# Side-chain swaps in a nanobody against a SnoaL-like protein

Our target was a SnoaL-like protein from Nocardiopsaceae.

Target sequence: MNESALPAHRDPAEAARELFRRHTAALAARDLDRVVANYEEDAVIVRFDTVARGRAEIRAFFDRYLALDPEPRAAVAVNVTEDVVTYHVRLRLDGEPVDGFGTLVLRNGRFWRQTAAFVPAVIAGSGDSRRGPAH

Starting nanobody: QVQLVETGGGLVQAGGSLRLSCATSGFTLSRYSMGWYRQAPGKERELVASISRRGRTNYADSVKGRFTISRDNAKNTISLEMNSLKPDDTAVYYCNIMSRYDFGKENWGQGTQVTVSS

This is the structural model for those sequences.
Amino acid sequence: MNESALPAHRDPAEAARELFRRHTAALAARDLDRVVANYEEDAVIVRFDTVARGRAEIRAFFDRYLALDPEPRAAVAVNVTEDVVTYHVRLRLDGEPVDGFGTLVLRNGRFWRQTAAFVPAVIAGSGDSRRGPAH
Amino acid sequence: QVQLVETGGGLVQAGGSLRLSCATSGFTLSRYSMGWYRQAPGKERELVASISRRGRTNYADSVKGRFTISRDNAKNTISLEMNSLKPDDTAVYYCNIMSRYDFGKENWGQGTQVTVSS
């Protein structure tokens, strides 16, 4: 038994982490064939404003994403299990900073289900009175 | 209120050209990327061209080399020059703001009909 870590469990998670790295590299290269190949044929992406079912709709989603000229800034957090990746990334979309959050569920070495959202960077405020005195 | 008014559609023979125009109001055009979309009967609306705030353009493969998107921020106008038109280009054409976030308003205008005859 390894002394301080979850050694056997981390080995299955290495494949999940590597797939996520390949996925982000394919997006940076604007290689939609490789991006879509990371998804199962029956994969689903669920967002607050749309649902993409199957590889054809997923490709269309990423076409729209790339048209916003995404510029990666940071991978703030990436946590994985053997079959789940959750992430918080920062990027620019259409020249504006956004936070991206998502979860990917793997099946057969590919993405099977994904939730994701882009939100404006909003700092929970001090209750700034300039924002909100009711009139 | 955000308003988008598309004009310039019409009937044209295959191989012909049209220029569509989108008059915008109710927002600062220079702050947004813009897209031209089209919807043929029985099909979903699709993005055919986009132009970023800095002028970077992107095109769907089906129109690349034939369509040119442009913006004139001073006149609050987005244009789509369409050349070498094909019957498959027949659709209602719409302009809209390209949303950066999952939360956005539906701003669709009435669109402008483009019909390409053989």

Every structure and outcome here came from computation, with nothing measured in an assay.

## Round 1: S52G

We first examined S52G, numbering each chain sequentially. The binder's Ser52, in CDR2, had no lasting contact with the target. Predicted binding was essentially unaffected, so the starting design remained the parent, the one we built on. Glycine made no steady contact either, suggesting that the serine side chain had contributed little.

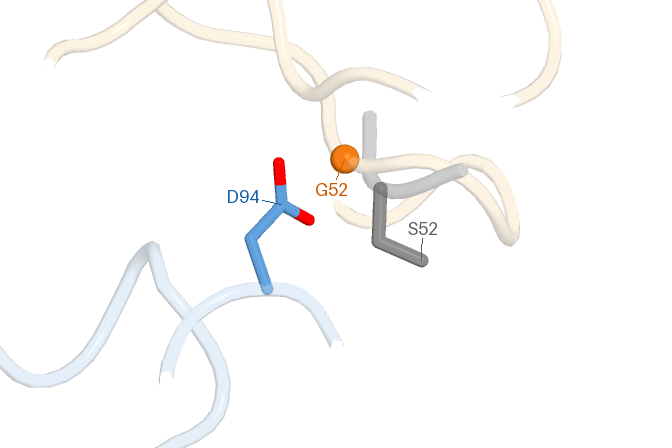
S52G near target Asp94, with the old side chain gray, the new one orange and the target blue. Each close-up shows one of several predicted models, with close polar atoms joined by dashes; a bond that most other predictions lack is treated as absent in the text.

## Round 2: M98F and D102N

In CDR3, Met98 rested on target Ala67 and Leu68. Binder Asp102 formed a salt bridge with target Arg47 and hydrogen bonds to the backbone of Phe48 and Phe118. If these swaps went ahead, the prediction said, the parent would be the better binder by far. The variant could not be placed reliably, leaving each swap's role unclear.

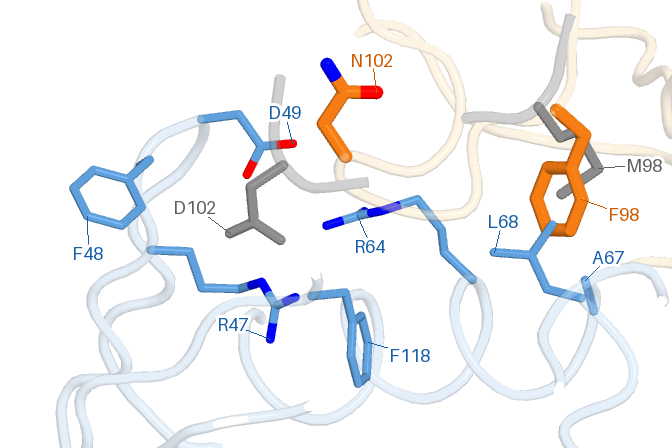
M98F and D102N overlaid on the parent's pose, near target Arg47, Asp49, Ala67 and Leu68.

## Round 3: S33Q, R53L and D102Y

Ser33 in CDR1 and Arg53 in CDR2 both hydrogen-bonded to target Asp94, while binder Asp102 paired with target Arg47. Versus the parent, this variant was predicted to be much the weaker binder. Its position was uncertain, but replacing three polar contact residues at once may have been too disruptive.

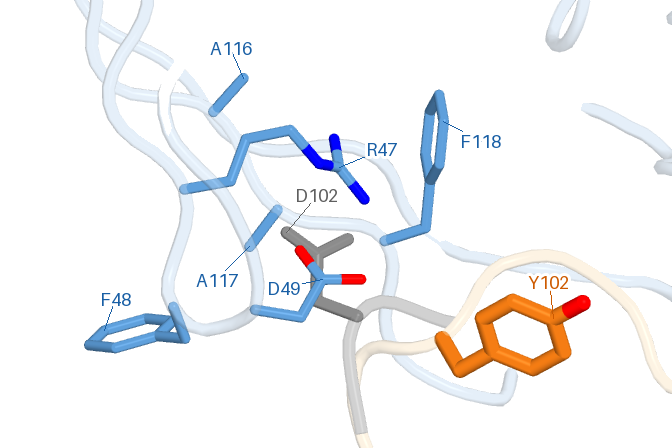
D102Y beside target Arg47, Phe48, Asp49 and Phe118.

## Round 4: R53Y, Y101V and D102L

Alongside the binder's Arg53 and Asp102, this round changed Tyr101 in CDR3, which lay against target Val98, Val119 and Pro120. Carrying these swaps, the binder was expected to attach less firmly. No dependable pose emerged. Valine may have covered that nonpolar patch poorly, though the other swaps could equally have been responsible.

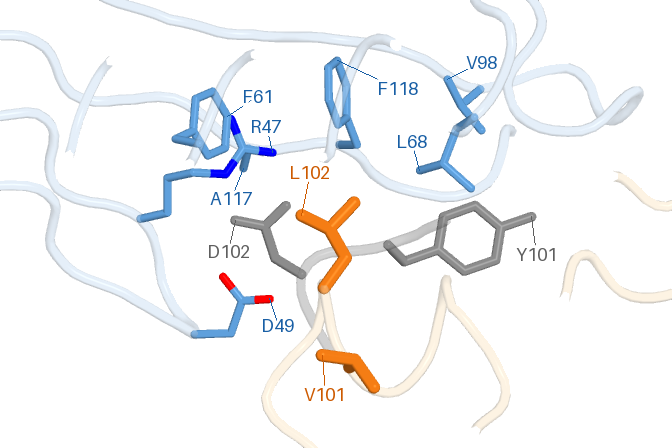
Y101V and D102L overlaid on the parent's pose, near target Arg47, Val98 and Phe118.

## Round 5: S50R and S99V

Ser50 in CDR2 only grazed target Ala67, as Ser99 in CDR3 did target Leu68. Together, the swaps were expected to lower affinity sharply. There were no trustworthy contacts to explain this, although arginine may have needed more room than the site offered.

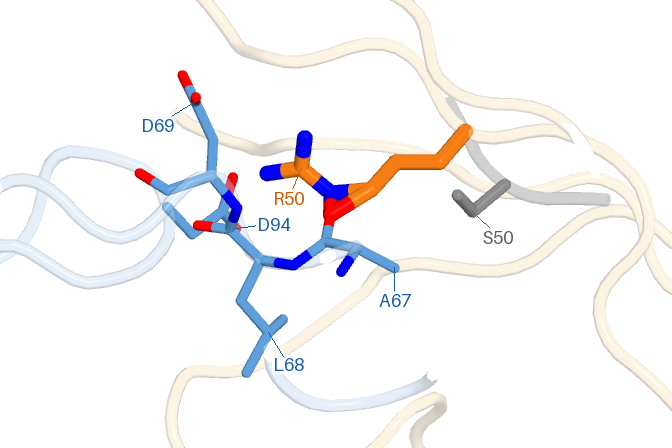
S50R near target Ala67, Leu68, Asp69 and Asp94.

## Round 6: R54H and R56Y

Both CDR2 arginines formed salt bridges with target Asp69, and Arg54 also reached target Glu71. In the parent, these swaps seemed strongly unfavorable to modelled binding. The complex was poorly defined, but losing positive charge opposite an acidic patch was a plausible cause.

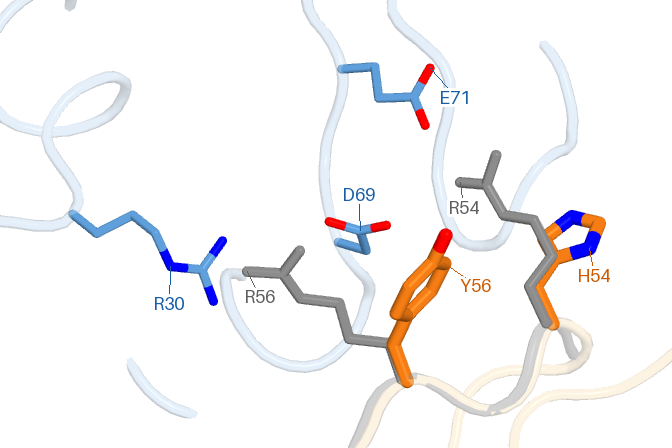
R54H and R56Y overlaid on the parent's pose, with target Arg30, Asp69 and Glu71.

## Round 7: R53S and N58R

Next we examined R53S and N58R in CDR2. Arg53 hydrogen-bonded to the backbone of target Asp94, and binder Asn58 just brushed target Ala67. Predicted binding was enhanced, and this variant became the parent.

Ser53 hydrogen-bonded to target Asp94 through both backbone and side chain. Arg58 formed a salt bridge with target Asp63 and lay along Leu66 and Ala67, despite the target's Arg30 nearby. Elsewhere, binder Asp102 lost its salt bridge to target Arg47. The new CDR2 contacts probably outweighed that loss, but neither swap could take the credit alone.

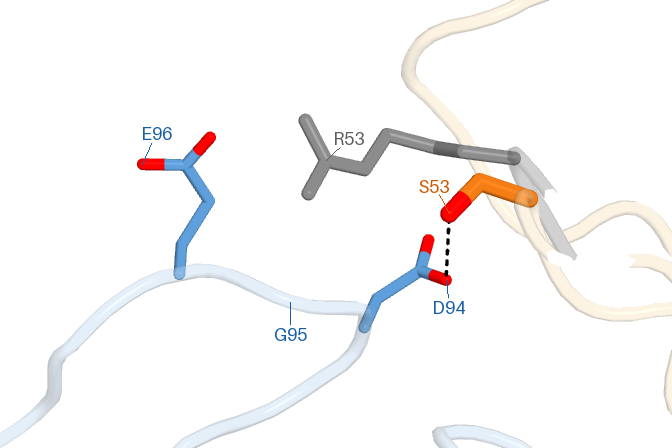
R53S beside target Asp94, Gly95 and Glu96.

## Round 8: S52T

Binder Ser52 now skimmed target Ala67, Asp69 and Asp94. If S52T went ahead, the parent was predicted to be outperformed by a wide margin, so the swap was kept. Threonine settled against target Asp94. Its extra methyl group may have filled a small gap that both serine and glycine left open.

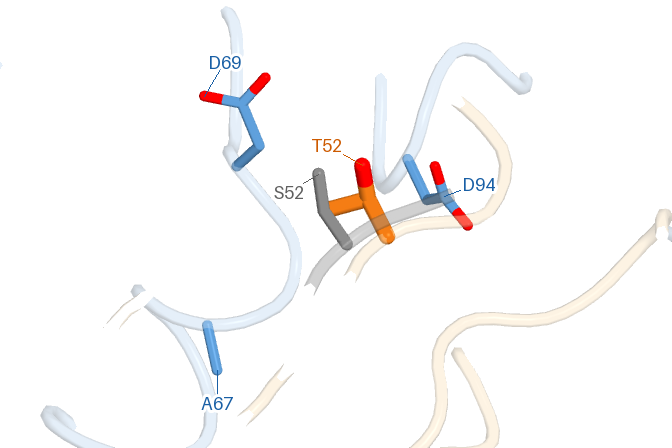
S52T with target Ala67, Asp69 and Asp94.

## Round 9: S50Y

Binder Ser50 still made only glancing contact with target Ala67. Versus the parent, the S50Y variant was computed to be a far weaker binder. It had no reliable pose. Taken with the earlier arginine variant, this suggested little room at position 50.

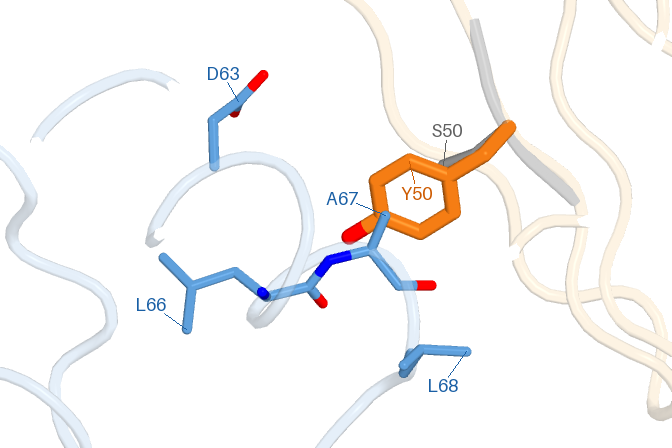
S50Y overlaid on the parent's pose, near target Asp63, Leu66, Ala67 and Leu68.

## Round 10: T52Y, Y101T and D102R

Binder Thr52 touched target Asp94, Tyr101 covered the patch around target Phe118, and Asp102 sat against the like-charged target Asp49. Carrying all three swaps, the binder was predicted to attach far less firmly. Its placement was uncertain. Any attraction between the new arginine and Asp49 may have been outweighed by crowding or the loss of the ring at 101.

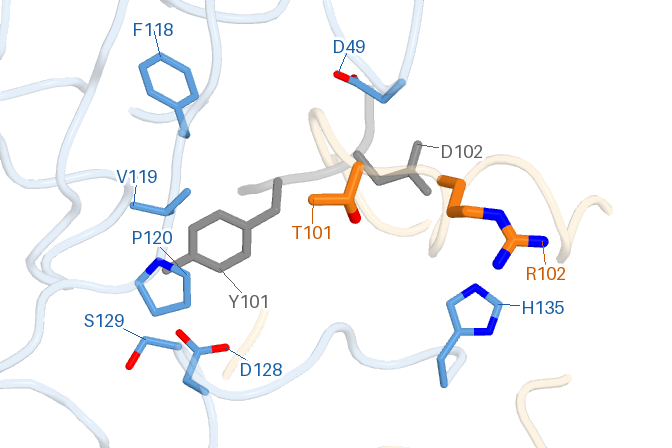
Y101T and D102R overlaid on the parent's pose, near target Asp49, Phe118, Val119 and Pro120.

## Round 11: M98I and D102S

In CDR3, Met98 now leaned on target Arg64 and Ala67, and Asp102 on target Asp49. These swaps were expected to leave affinity about intact, and the parent stayed. Ile98 met target Leu68 instead, while Ser102 still touched Asp49. Either both changes were tolerated or their effects cancelled.

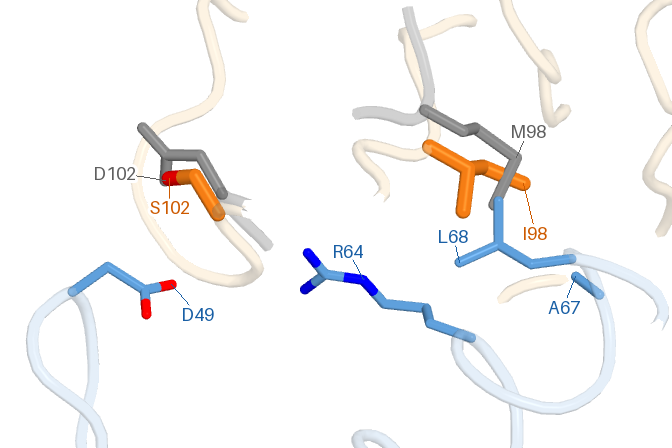
M98I and D102S with target Asp49, Arg64, Ala67 and Leu68.

## Round 12: R54D

Binder Arg54 held a salt bridge to target Glu71. Placed in the parent, R54D appeared unfavorable to predicted binding. Aspartate gave up that bridge and sat near target Asp94, where the like charges probably repelled. Farther away, binder Phe103 lost contact with target Phe61 and Arg64, along with its hydrogen bond to Asp49.

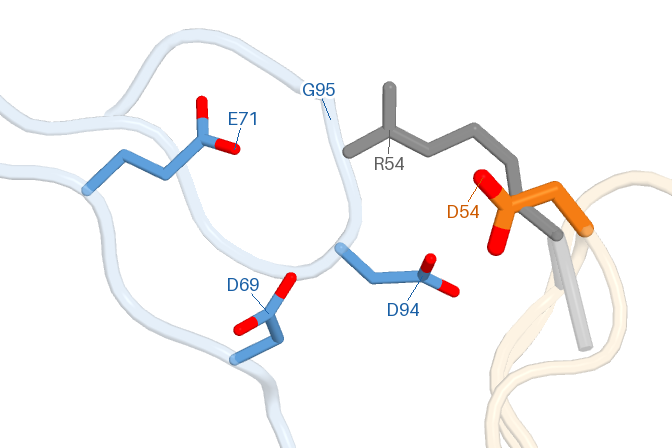
R54D near target Asp69, Glu71 and Asp94.

## Round 13: T52L and Y101T

Here we examined T52L and Y101T, replacing the threonine against target Asp94 and the tyrosine on the target's nonpolar strands. Modelled binding was greatly diminished. Leu52 reached target Leu68 and Asp69 as well as Asp94, while Thr101 lost target Val98. Binder Arg56 and Arg100 also lost contacts, so leucine may have displaced its neighbors, though the missing ring could have mattered too.

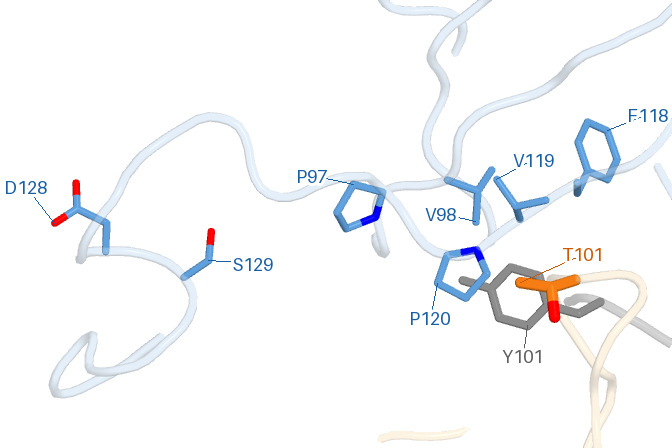
Y101T with target Val98, Phe118, Val119 and Pro120.

## Round 14: S33A, S53R and D102N

The binder's Ser33 and Ser53 both hydrogen-bonded to target Asp94, and Asp102 faced target Asp49. If these swaps went ahead, the parent was expected to remain the better binder.

Ala33 kept only its backbone hydrogen bond, and Asn102 stayed against Asp49. Arg53 made salt bridges with target Asp94 and Glu96, but binder Arg54 lost its bridge to target Glu71, and binder Arg100 lost a hydrogen bond. The new bridges may have come at the expense of better-placed contacts.

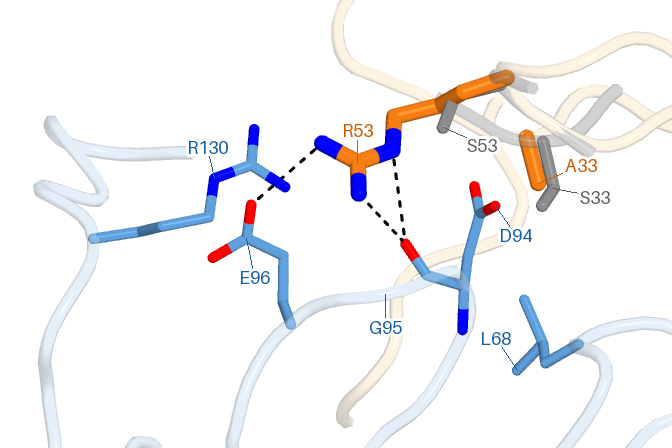
S33A and S53R near target Leu68, Asp94 and Glu96.

## Round 15: S53V and F103S

Binder Ser53 offered its hydroxyl to target Asp94, while Phe103 in CDR3 nestled among target Phe61, Arg64, Tyr65 and Leu68. Carrying both swaps, the binder was computed to hold on much less firmly.

Both new residues kept their backbone hydrogen bonds, but Val53 had no hydroxyl and Ser103 made none of the ring's contacts. Vacating that largely hydrophobic pocket was probably costly, although this round did not isolate it.

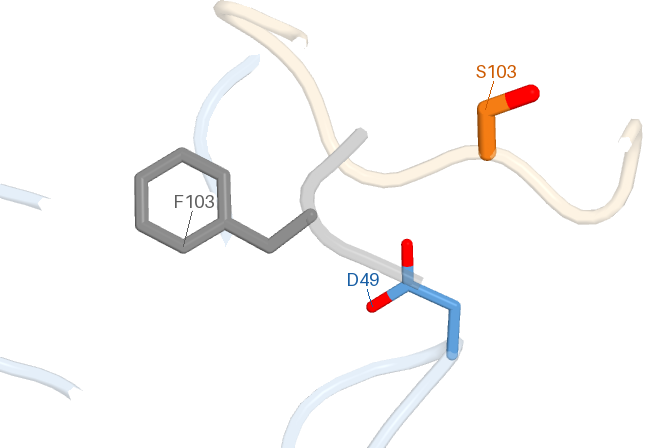
F103S beside target Asp49, with the parent overlaid on the variant's pose.

## Round 16: T52F

Binder Thr52 rested against target Asp94. On its own, T52F was expected to lower affinity steeply. No convincing pose was found, but the result fitted the tyrosine and leucine variants: this site seemed to have room for a methyl group and little more.

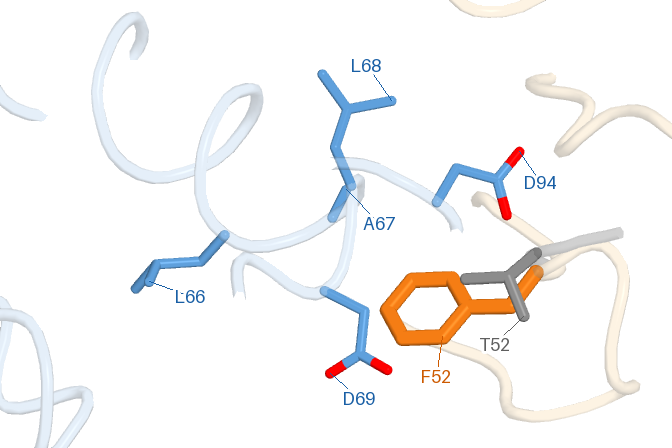
T52F near target Ala67, Leu68, Asp69 and Asp94.

## Round 17: S33A, D102N and K105G

Binder Ser33 hydrogen-bonded to target Asp94, Asp102 lay beside target Asp49, and Lys105 in CDR3 had no persistent partner on the target. Placed in the parent, these swaps seemed favorable to predicted binding, and all three were kept.

Ala33 retained the backbone bond to Asp94, although binder Thr52 no longer rested on that residue. Asn102 touched Asp49 without the like charge and gained a backbone hydrogen bond to target Arg64. Gly105 made no steady contact. Relieved repulsion or a more flexible loop may have helped. Round 14 shared two of these swaps and fared worse, so the difference lay in keeping Ser53, adding Gly105, or both.

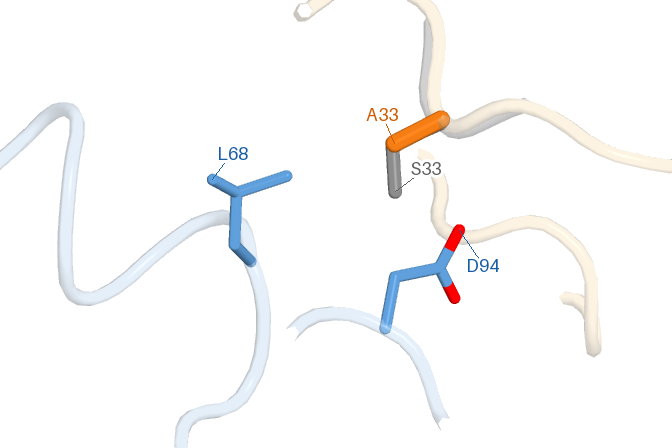
S33A with target Leu68 and Asp94.

## The resulting design

The best design came from round 17 and carried S33A, S52T, R53S, N58R, D102N and K105G. It was predicted to bind far better than the starting nanobody, with a confidently modelled interface.

Final sequence: QVQLVETGGGLVQAGGSLRLSCATSGFTLSRYAMGWYRQAPGKERELVASITSRGRTRYADSVKGRFTISRDNAKNTISLEMNSLKPDDTAVYYCNIMSRYNFGGENWGQGTQVTVSS

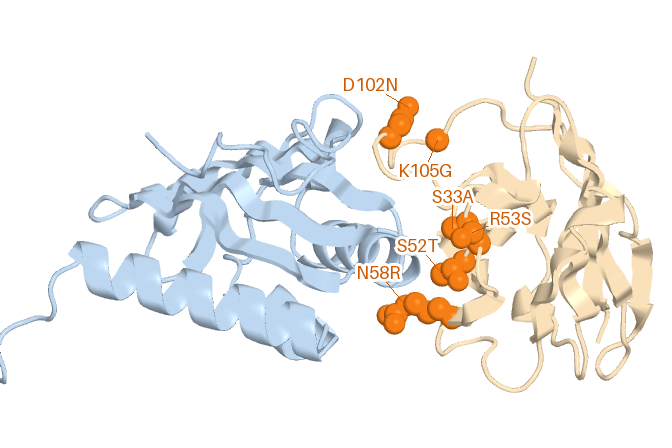
The whole final complex, with the target pale blue, the binder pale orange and the changed side chains as orange spheres.

## What this target wanted from a binder

Around target Asp94, the predictions favored small binder residues: alanine or serine at 33, threonine at 52 and serine at 53, with Arg100 supplying a salt bridge. Threonine at 52 was the only gain traced to a single swap. They also favored arginines at binder positions 54, 56 and 58, facing target Glu71, Asp69 and Asp63 respectively.

In CDR3, the favored designs kept two aromatic rings: Tyr101 on target Val98 and Phe118 through Pro120, and Phe103 among target Phe61, Tyr65 and Leu68. A nonpolar side chain suited binder position 98, and a modest, neutral polar one fitted at 102, beside target Asp49.

The predictions argued against bulk at binder positions 50 and 52, against negative charge at 54 and, from combined swaps only, against removing either ring.